# Editing a nanobody against a RidA family protein

The target, a RidA family protein from Alphaproteobacteria: MLKSITASDILAPFSAYSHGVVVPENSRLLFCSGQLGIAPDGMVPEGCAAQARLCFANIEAVLREAGMSLSNIVRINAFVTAREHLAPYMDVRNALFPAPYPASTLMIVSGFSRPEFVVEVEAVAAGPA

The starting nanobody, numbered sequentially rather than by an antibody scheme: DVQLVESGGGSVQAGGSLRLSCAASGRISDVKVMAWFRQAPGKEREFVVAIYGRGRDTSYADSVKGRFTISVDNAKDTVYLQMNSLKPEDTAVYYCAASLGLFLDPKDFDYWGLGTQVTVSS

A model of the two together, with the target as the first chain:
């Protein structure tokens, strides 16, 4: 079982994330490549929320190939192209992950390979060996 | 397995309202997305609306935004579609669907209801 860590002497998490997550001994790790908001048929929807849903759908498909699910995610790194995308991205993430939450990094970046992409998400997961 | 039963279809004049229900039973704890699709005669099945996380997030097709509202009663495992300001182009068979994954293409939905007819007359 993944173990969520909250440090009592720093600012408590103010959103759906943990300060850290401990992976059990003898776990196998899955490092998911970053996923963009693009559907299997190549369609890129407008808007950060729609793209973020596709990022997580793509990640979930990768997890399934390894016999894992979203509950195996240890940490999420997310990248958006503007501050106005922070809330739509977080709304999507928060709807998909119940407590205990993954560790999380969210950054604003200047852009991606195509200008219509506004969000990219990568994940690290862990499961029994 | 998951079973889905739609109800609430019928005929209404343009500008009217209808409320569709989709009762879910079976192994619903594994379901990640529930959605409504519709199919007009001679057309492909098209996405209408999805609900995620037992109601924590929703996604609407542009053609229905502001007119349709999806909701869930988790105690009854029932999803509702409130359809307001109906137009003749909303005429279709409406299908409830459930997915174990997160993609919204019809081919990615694992369970389907039999559908309920909605007819909007001008």
């Amino acid at each position: 079982m993944l173990k969520s860590i909250t440090a009592s002497d720093i600012l408590a998490p103010f959103s759906a994330y943990s300060h850290g997550v401990v992976v059990p001994e003898n776990s196998r790790l899955l490092f998911c490549s970053g996923q963009l908001g693009i559907a299997p048929d190549g369609m890129v929807p407008e808007g950060c929320a729609a793209q973020a849903r596709l990022c997580f759908a793509n990640i979930e498909a990768v997890l399934r190939e390894a016999g894992m699910s979203l509950s195996n995610i240890v940490r999420i790194n997310a990248f958006v192209t503007a501050r106005e995308h922070l809330a739509p991205y977080m709304d999507v993430r928060n709807a998909l992950f119940p407590a205990p939450y993954p560790a999380s990094t969210l950054m604003i970046v200047s852009g991606f390979s195509r200008p219509e992409f506004v969000v990219e998400v990568e994940a690290v997961a862990a499961g029994p060996a | 397995d998951v079973q889905l039963v739609e109800s609430g279809g019928g005929s209404v004049q343009a500008g009217g309202s209808l409320r569709l229900s989709c009762a879910a039973s079976g192994r619903i704890s594994d379901v990640k997305v529930m959605a409504w699709f519709r199919q007009a005669p001679g057309k492909e099945r098209e996405f209408v609306v999805a609900i995620y996380g037992r109601g924590r997030d929703t996604s609407y097709a542009d053609s229905v935004k502001g007119r349709f509202t999806i909701s869930v009663d988790n105690a009854k495992d029932t999803v509702y579609l409130q359809m307001n300001s109906l137009k003749p182009e909303d005429t279709a068979v409406y299908y409830c669907a459930a997915s174990l994954g997160l993609f919204l293409d019809p081919k990615d939905f694992d369970y389907w209801g039999l559908g309920t007819q909605v007819t909007v007359s001008s």

All structures and binding outcomes here come from computation, not experiment.

## Leu100Ile and Gly101Met

The binder's CDR3 residues Leu100 and Gly101 graze the target's Glu60, and Gly101 also brushes Arg64. What happens when they become isoleucine and methionine?

Predicted binding is weaker, and the starting nanobody remains the working design. The variant has no reliable pose. Branching near the backbone or replacing a flexible glycine may disturb the loop.

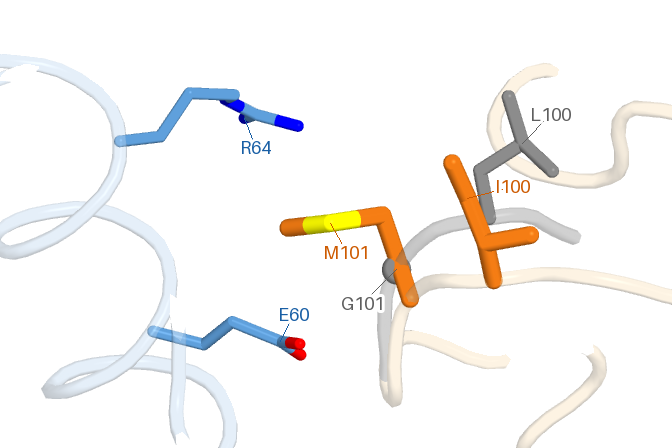
Leu100Ile and Gly101Met near target Glu60 and Arg64, with old side chains gray, new ones orange and target residues blue. Here and below, any dashes link polar atoms that lie close in one sampled model; the text follows the consensus of the predictions, so the two can differ.

## Tyr52Leu and Ser59Asn

In CDR2, Tyr52 rests against the target's Arg53, which Ser59 only skims. How do leucine and asparagine fare there?

The pair underperforms in silico and is dropped. No dependable pose emerges. Aromatic rings suit arginine's flat, charged end, so losing tyrosine may matter, though asparagine could also contribute.

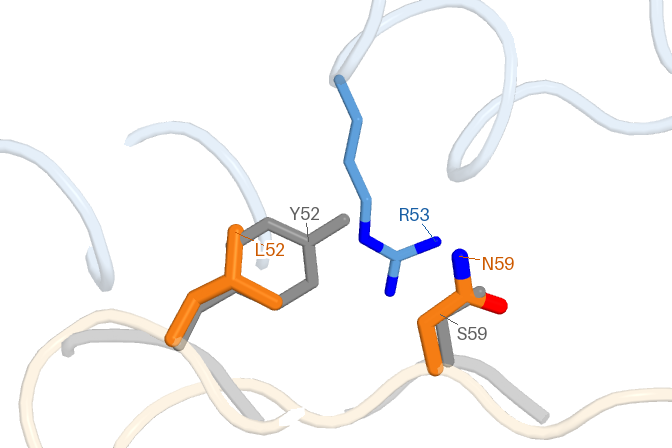
Tyr52Leu and Ser59Asn beside target Arg53.

## Phe103Tyr and Asp105Phe

CDR3's Phe103 lies against target Pro40, Leu54, Ala57 and Asn58, while Asp105 has no lasting contact. What do tyrosine at 103 and phenylalanine at 105 bring?

Together they are predicted to be beneficial, and both enter the working design. Tyr103 keeps the ring's contacts and hydrogen bonds to Asn58's backbone and side chain. Phe105 meets target Ala39 and Asp41, and binder Ser59 settles against Arg53. The added bonds could help, as could removing a negative charge near Asp41.

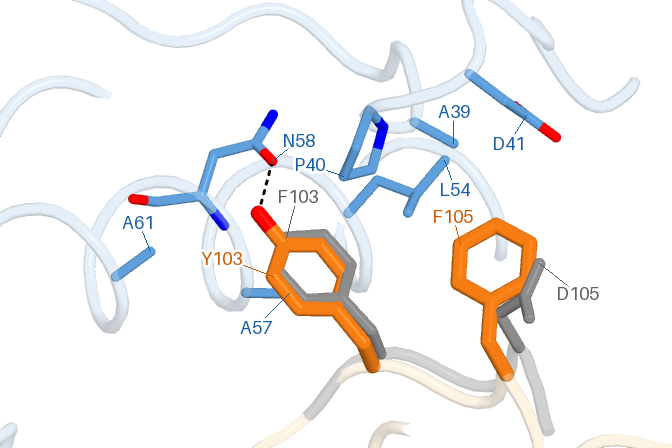
Phe103Tyr and Asp105Phe with target Ala39, Pro40, Asp41, Leu54, Ala57 and Asn58.

## Gly53Gln

The binder's Gly53, in CDR2, makes only glancing contact with target Ala95. What does glutamine do here?

It makes predicted binding much weaker and is discarded. The nanobody cannot be placed with confidence, perhaps because the site lacks room for a side chain or the loop needs glycine's flexibility.

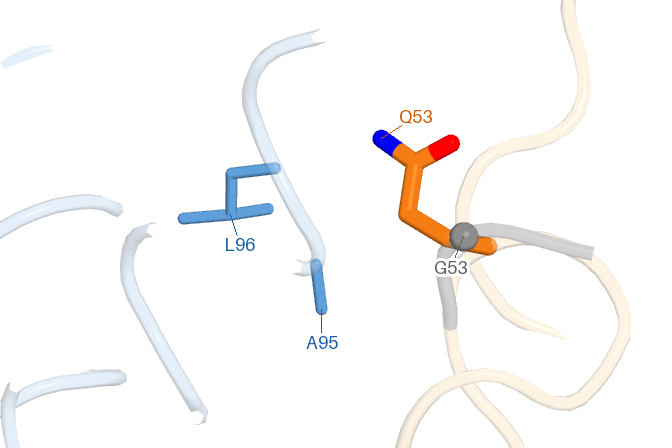
Gly53Gln near target Ala95 and Leu96.

## Ser59Ala and Tyr103Phe

Binder Ser59 now leans on target Arg53, and Tyr103 hydrogen bonds to Asn58 while contacting Pro40, Leu54 and Ala57. What follows when both lose their hydroxyl groups?

This trial underperforms the working design in silico, so serine and tyrosine stay. Both replacements preserve the packing, but the bonds to Asn58 vanish. That is the likeliest cost, although the edits are not tested separately.

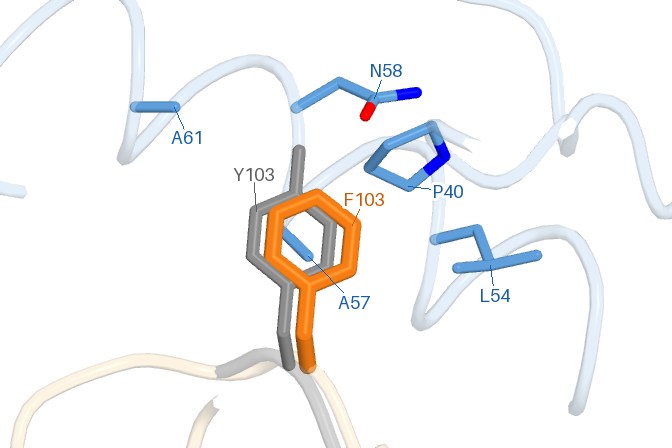
Tyr103Phe beside target Pro40, Leu54, Ala57 and Asn58.

## Arg56Lys and Thr58Ala

In CDR2, Arg56 touches target Ala95 and hydrogen bonds to its backbone, while Thr58 bonds through its own backbone to Arg53. How do lysine and alanine compare?

Predicted binding is stronger, and both edits carry forward. Lys56 still touches Ala95 without the hydrogen bond, and Ala58 keeps the Arg53 bond, which needs no particular side chain. Binder Phe105 loses its contact with Ala39. These contacts do not explain the gain.

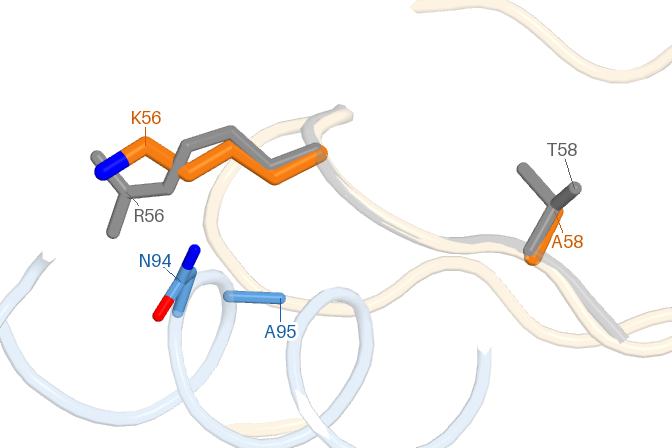
Arg56Lys and Thr58Ala, with target Asn94 and Ala95.

## Lys32Leu

CDR1's Lys32 just reaches the target's Glu60. What comes of trading its positive charge for leucine?

The edit outperforms the working design in silico by a wide margin and is adopted. Leu32 nestles against target Glu60 and Leu70, and binder Leu100 gains a backbone hydrogen bond to Arg64. Despite the nearby acid, this spot seems to suit a nonpolar side chain that covers Leu70 and glutamate's hydrocarbon stem.

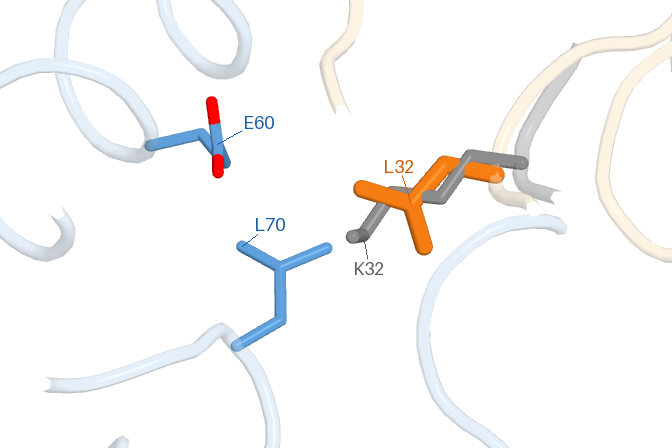
Lys32Leu beside target Glu60 and Leu70.

## Lys56Phe

The binder's Lys56 lies against target Ala95. How does an aromatic ring serve in its place?

Phenylalanine is predicted to be deleterious, so lysine remains. The ring also touches Ala95, leaving no obvious explanation in the contacts. A flexible, charged side chain may simply sit more comfortably here.

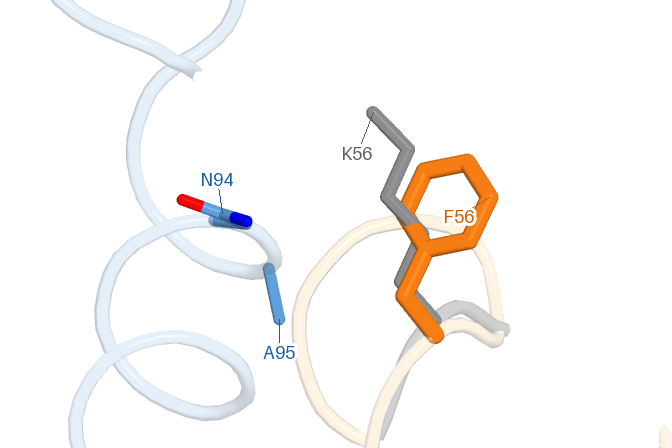
Lys56Phe near target Asn94 and Ala95.

## Tyr52Arg and Phe105Tyr

Binder Tyr52 contacts target Arg53, and Phe105 contacts Asp41. What results from arginine at 52 and tyrosine at 105?

Predicted binding is far weaker, and neither edit is kept. Tyr105 touches Ala39 and hydrogen bonds to Asp41, but Arg52 presses a positive charge against Arg53, and binder Ala58 loses its backbone bond to that residue. Repulsion plausibly dominates, leaving the value of Tyr105 alone unknown.

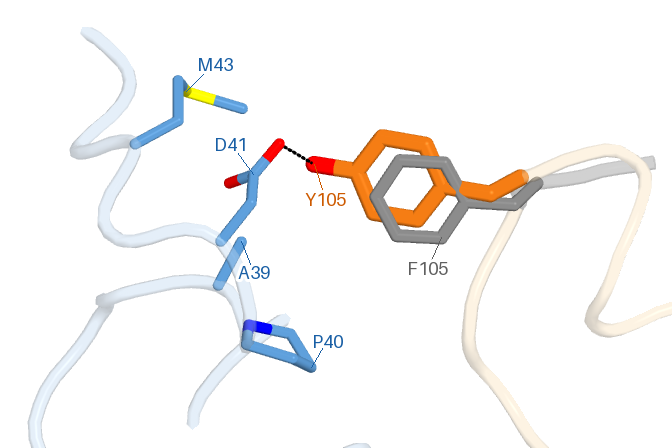
Phe105Tyr with target Ala39, Pro40, Asp41 and Met43.

## Gly53Asn and Ser59Asp

Binder Gly53 brushes target Ala95, and Ser59 rests on Arg53. How do asparagine and aspartate perform at these positions?

They underperform badly in silico and are set aside. Yet Asn53 touches Ala95 and hydrogen bonds to its backbone, while Asp59 adds a salt bridge to its contact with Arg53. These attractive contacts do not account for the loss, which might reflect strain from replacing glycine.

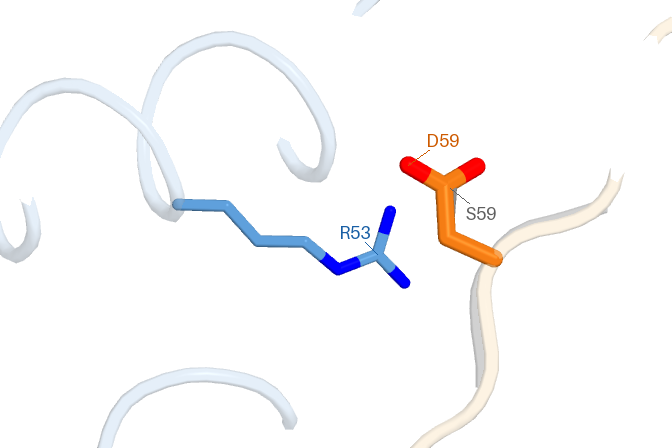
Ser59Asp beside target Arg53.

## Tyr52Trp and Gly53Asp

The binder's Tyr52 sits against target Arg53, with neighboring Gly53 skimming Ala95. What if they become tryptophan and aspartate?

The combination is predicted to be strongly deleterious, and the working design stands. No trustworthy pose is found. Glycine's removal is again a suspect, but the larger ring could also crowd the interface.

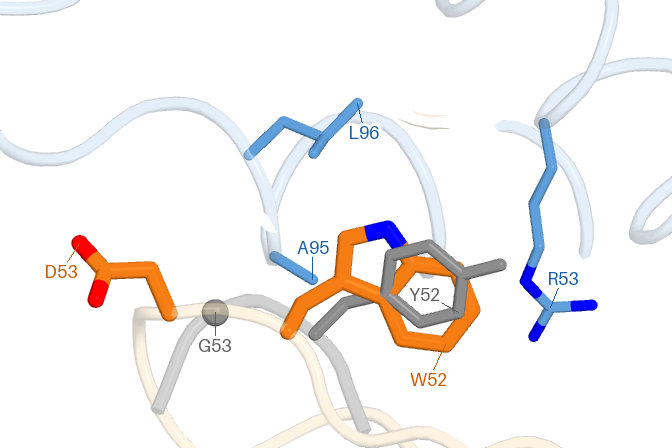
Tyr52Trp and Gly53Asp near target Arg53, Ala95 and Leu96.

## Leu102Ile

CDR3's Leu102 covers a nonpolar patch formed by target Phe56, Ala57 and Leu96. How does its isomer do?

Predicted binding is weaker with isoleucine, so leucine stays. Ile102 keeps those contacts and reaches Glu60, and binder Tyr103 regains a bond to Asn58's backbone. However, binder Leu32 loses contact with Glu60, suggesting that the altered branching unsettles neighboring packing.

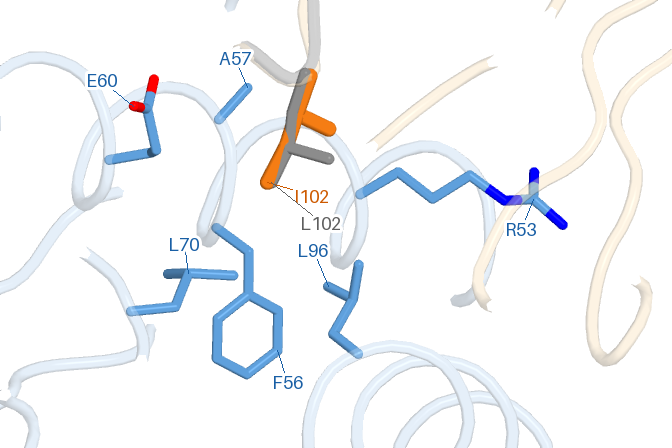
Leu102Ile among target Phe56, Ala57, Glu60 and Leu96.

## Gly53Asn and Gly101Asp

Binder Gly53 grazes target Ala95, while Gly101 lightly touches Glu60 and Arg64. What is the effect of asparagine at 53 and aspartate at 101?

The variant greatly underperforms in silico and is not retained. Its pose is uncertain. Either loop may depend on its glycine, and Asp101 could be repelled by Glu60 despite the nearby Arg64.

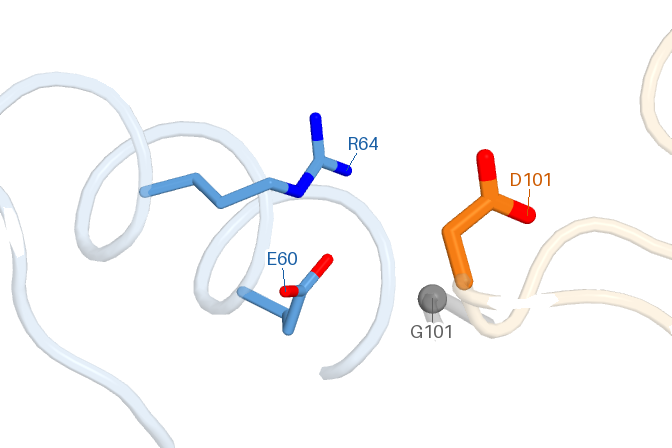
Gly101Asp near target Glu60 and Arg64.

## Gly53Asn

What happens when the binder's Gly53, in faint contact with target Ala95, becomes asparagine with no accompanying edit?

Predicted binding is much weaker, and glycine is kept. Asn53 hydrogen bonds to Ala95's backbone, but apparently this cannot offset crowding or loop strain. This edit could suffice to explain both earlier losses involving it, so those trials say little about Asp59 or Asp101.

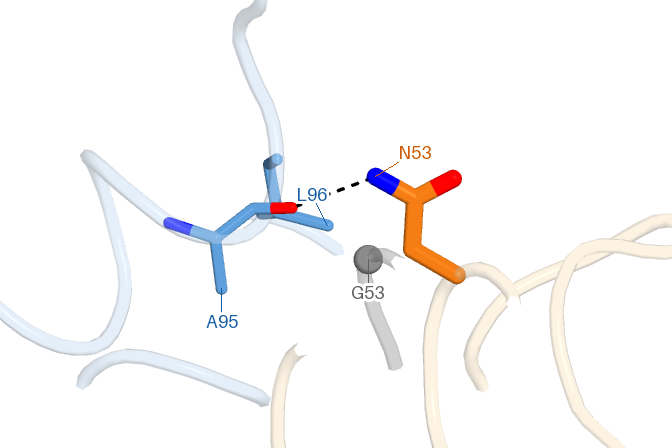
Gly53Asn beside target Ala95 and Leu96.

## Leu102His and Tyr103Thr

Binder Leu102 contacts target Phe56, Ala57 and Leu96, while Tyr103 spans Pro40, Leu54, Ala57 and Asn58, hydrogen bonding to the last. How do histidine and threonine fare?

They are predicted to be highly deleterious and are left out. The variant yields no credible pose. Histidine brings polarity to a nonpolar patch, and threonine lacks tyrosine's reach, so either could undermine CDR3's hold.

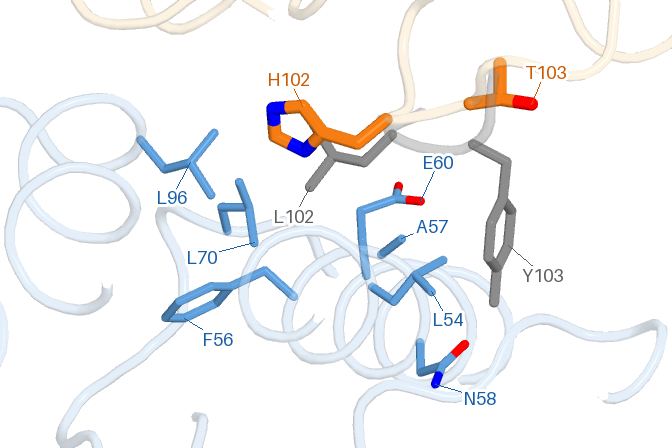
Leu102His and Tyr103Thr, laid onto the working design's pose, with target Leu54, Phe56, Ala57, Asn58 and Leu96.

## Which design comes out best?

The best combines Lys32Leu, Arg56Lys, Thr58Ala, Phe103Tyr and Asp105Phe. Its interface is modelled confidently, and its predicted binding is far stronger than the starting nanobody's.

Its sequence: DVQLVESGGGSVQAGGSLRLSCAASGRISDVLVMAWFRQAPGKEREFVVAIYGRGKDASYADSVKGRFTISVDNAKDTVYLQMNSLKPEDTAVYYCAASLGLYLFPKDFDYWGLGTQVTVSS

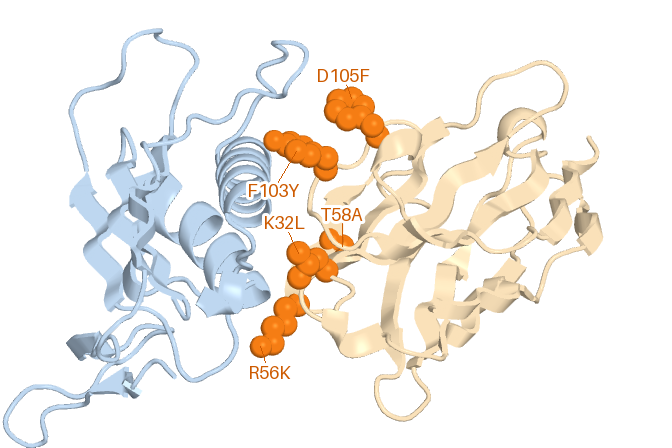
The final complex, with the target pale blue, the binder pale orange and side chains that differ from the start as orange spheres.

## What does this target want from a binder?

The predictions favor nonpolar side chains against the target's helices. Binder Leu102 covers Phe56, Ala57 and Leu96, while Leu32, the one gain traced to a single edit, covers Glu60 and Leu70. At binder position 103 they favor a ring that can also hydrogen bond to Asn58. Binder Phe105 at the target's Asp41 loop and Lys56 at Ala95 belong to favored pairs, though their separate shares in those gains are unknown.

Target Arg53 anchors CDR2 in the model through packing with binder Tyr52 and Ser59, a salt bridge with Asp57 and a backbone bond from Ala58. The backbone of binder Leu100 bonds to target Arg64.

The predictions disfavor every tested replacement of binder Gly53, along with isoleucine at 102 and phenylalanine at 56. On the less direct evidence of paired edits, they also favor keeping Tyr52 and Gly101 and avoiding positive charge beside target Arg53. An extra hydrogen bond or salt bridge does not guarantee stronger predicted binding.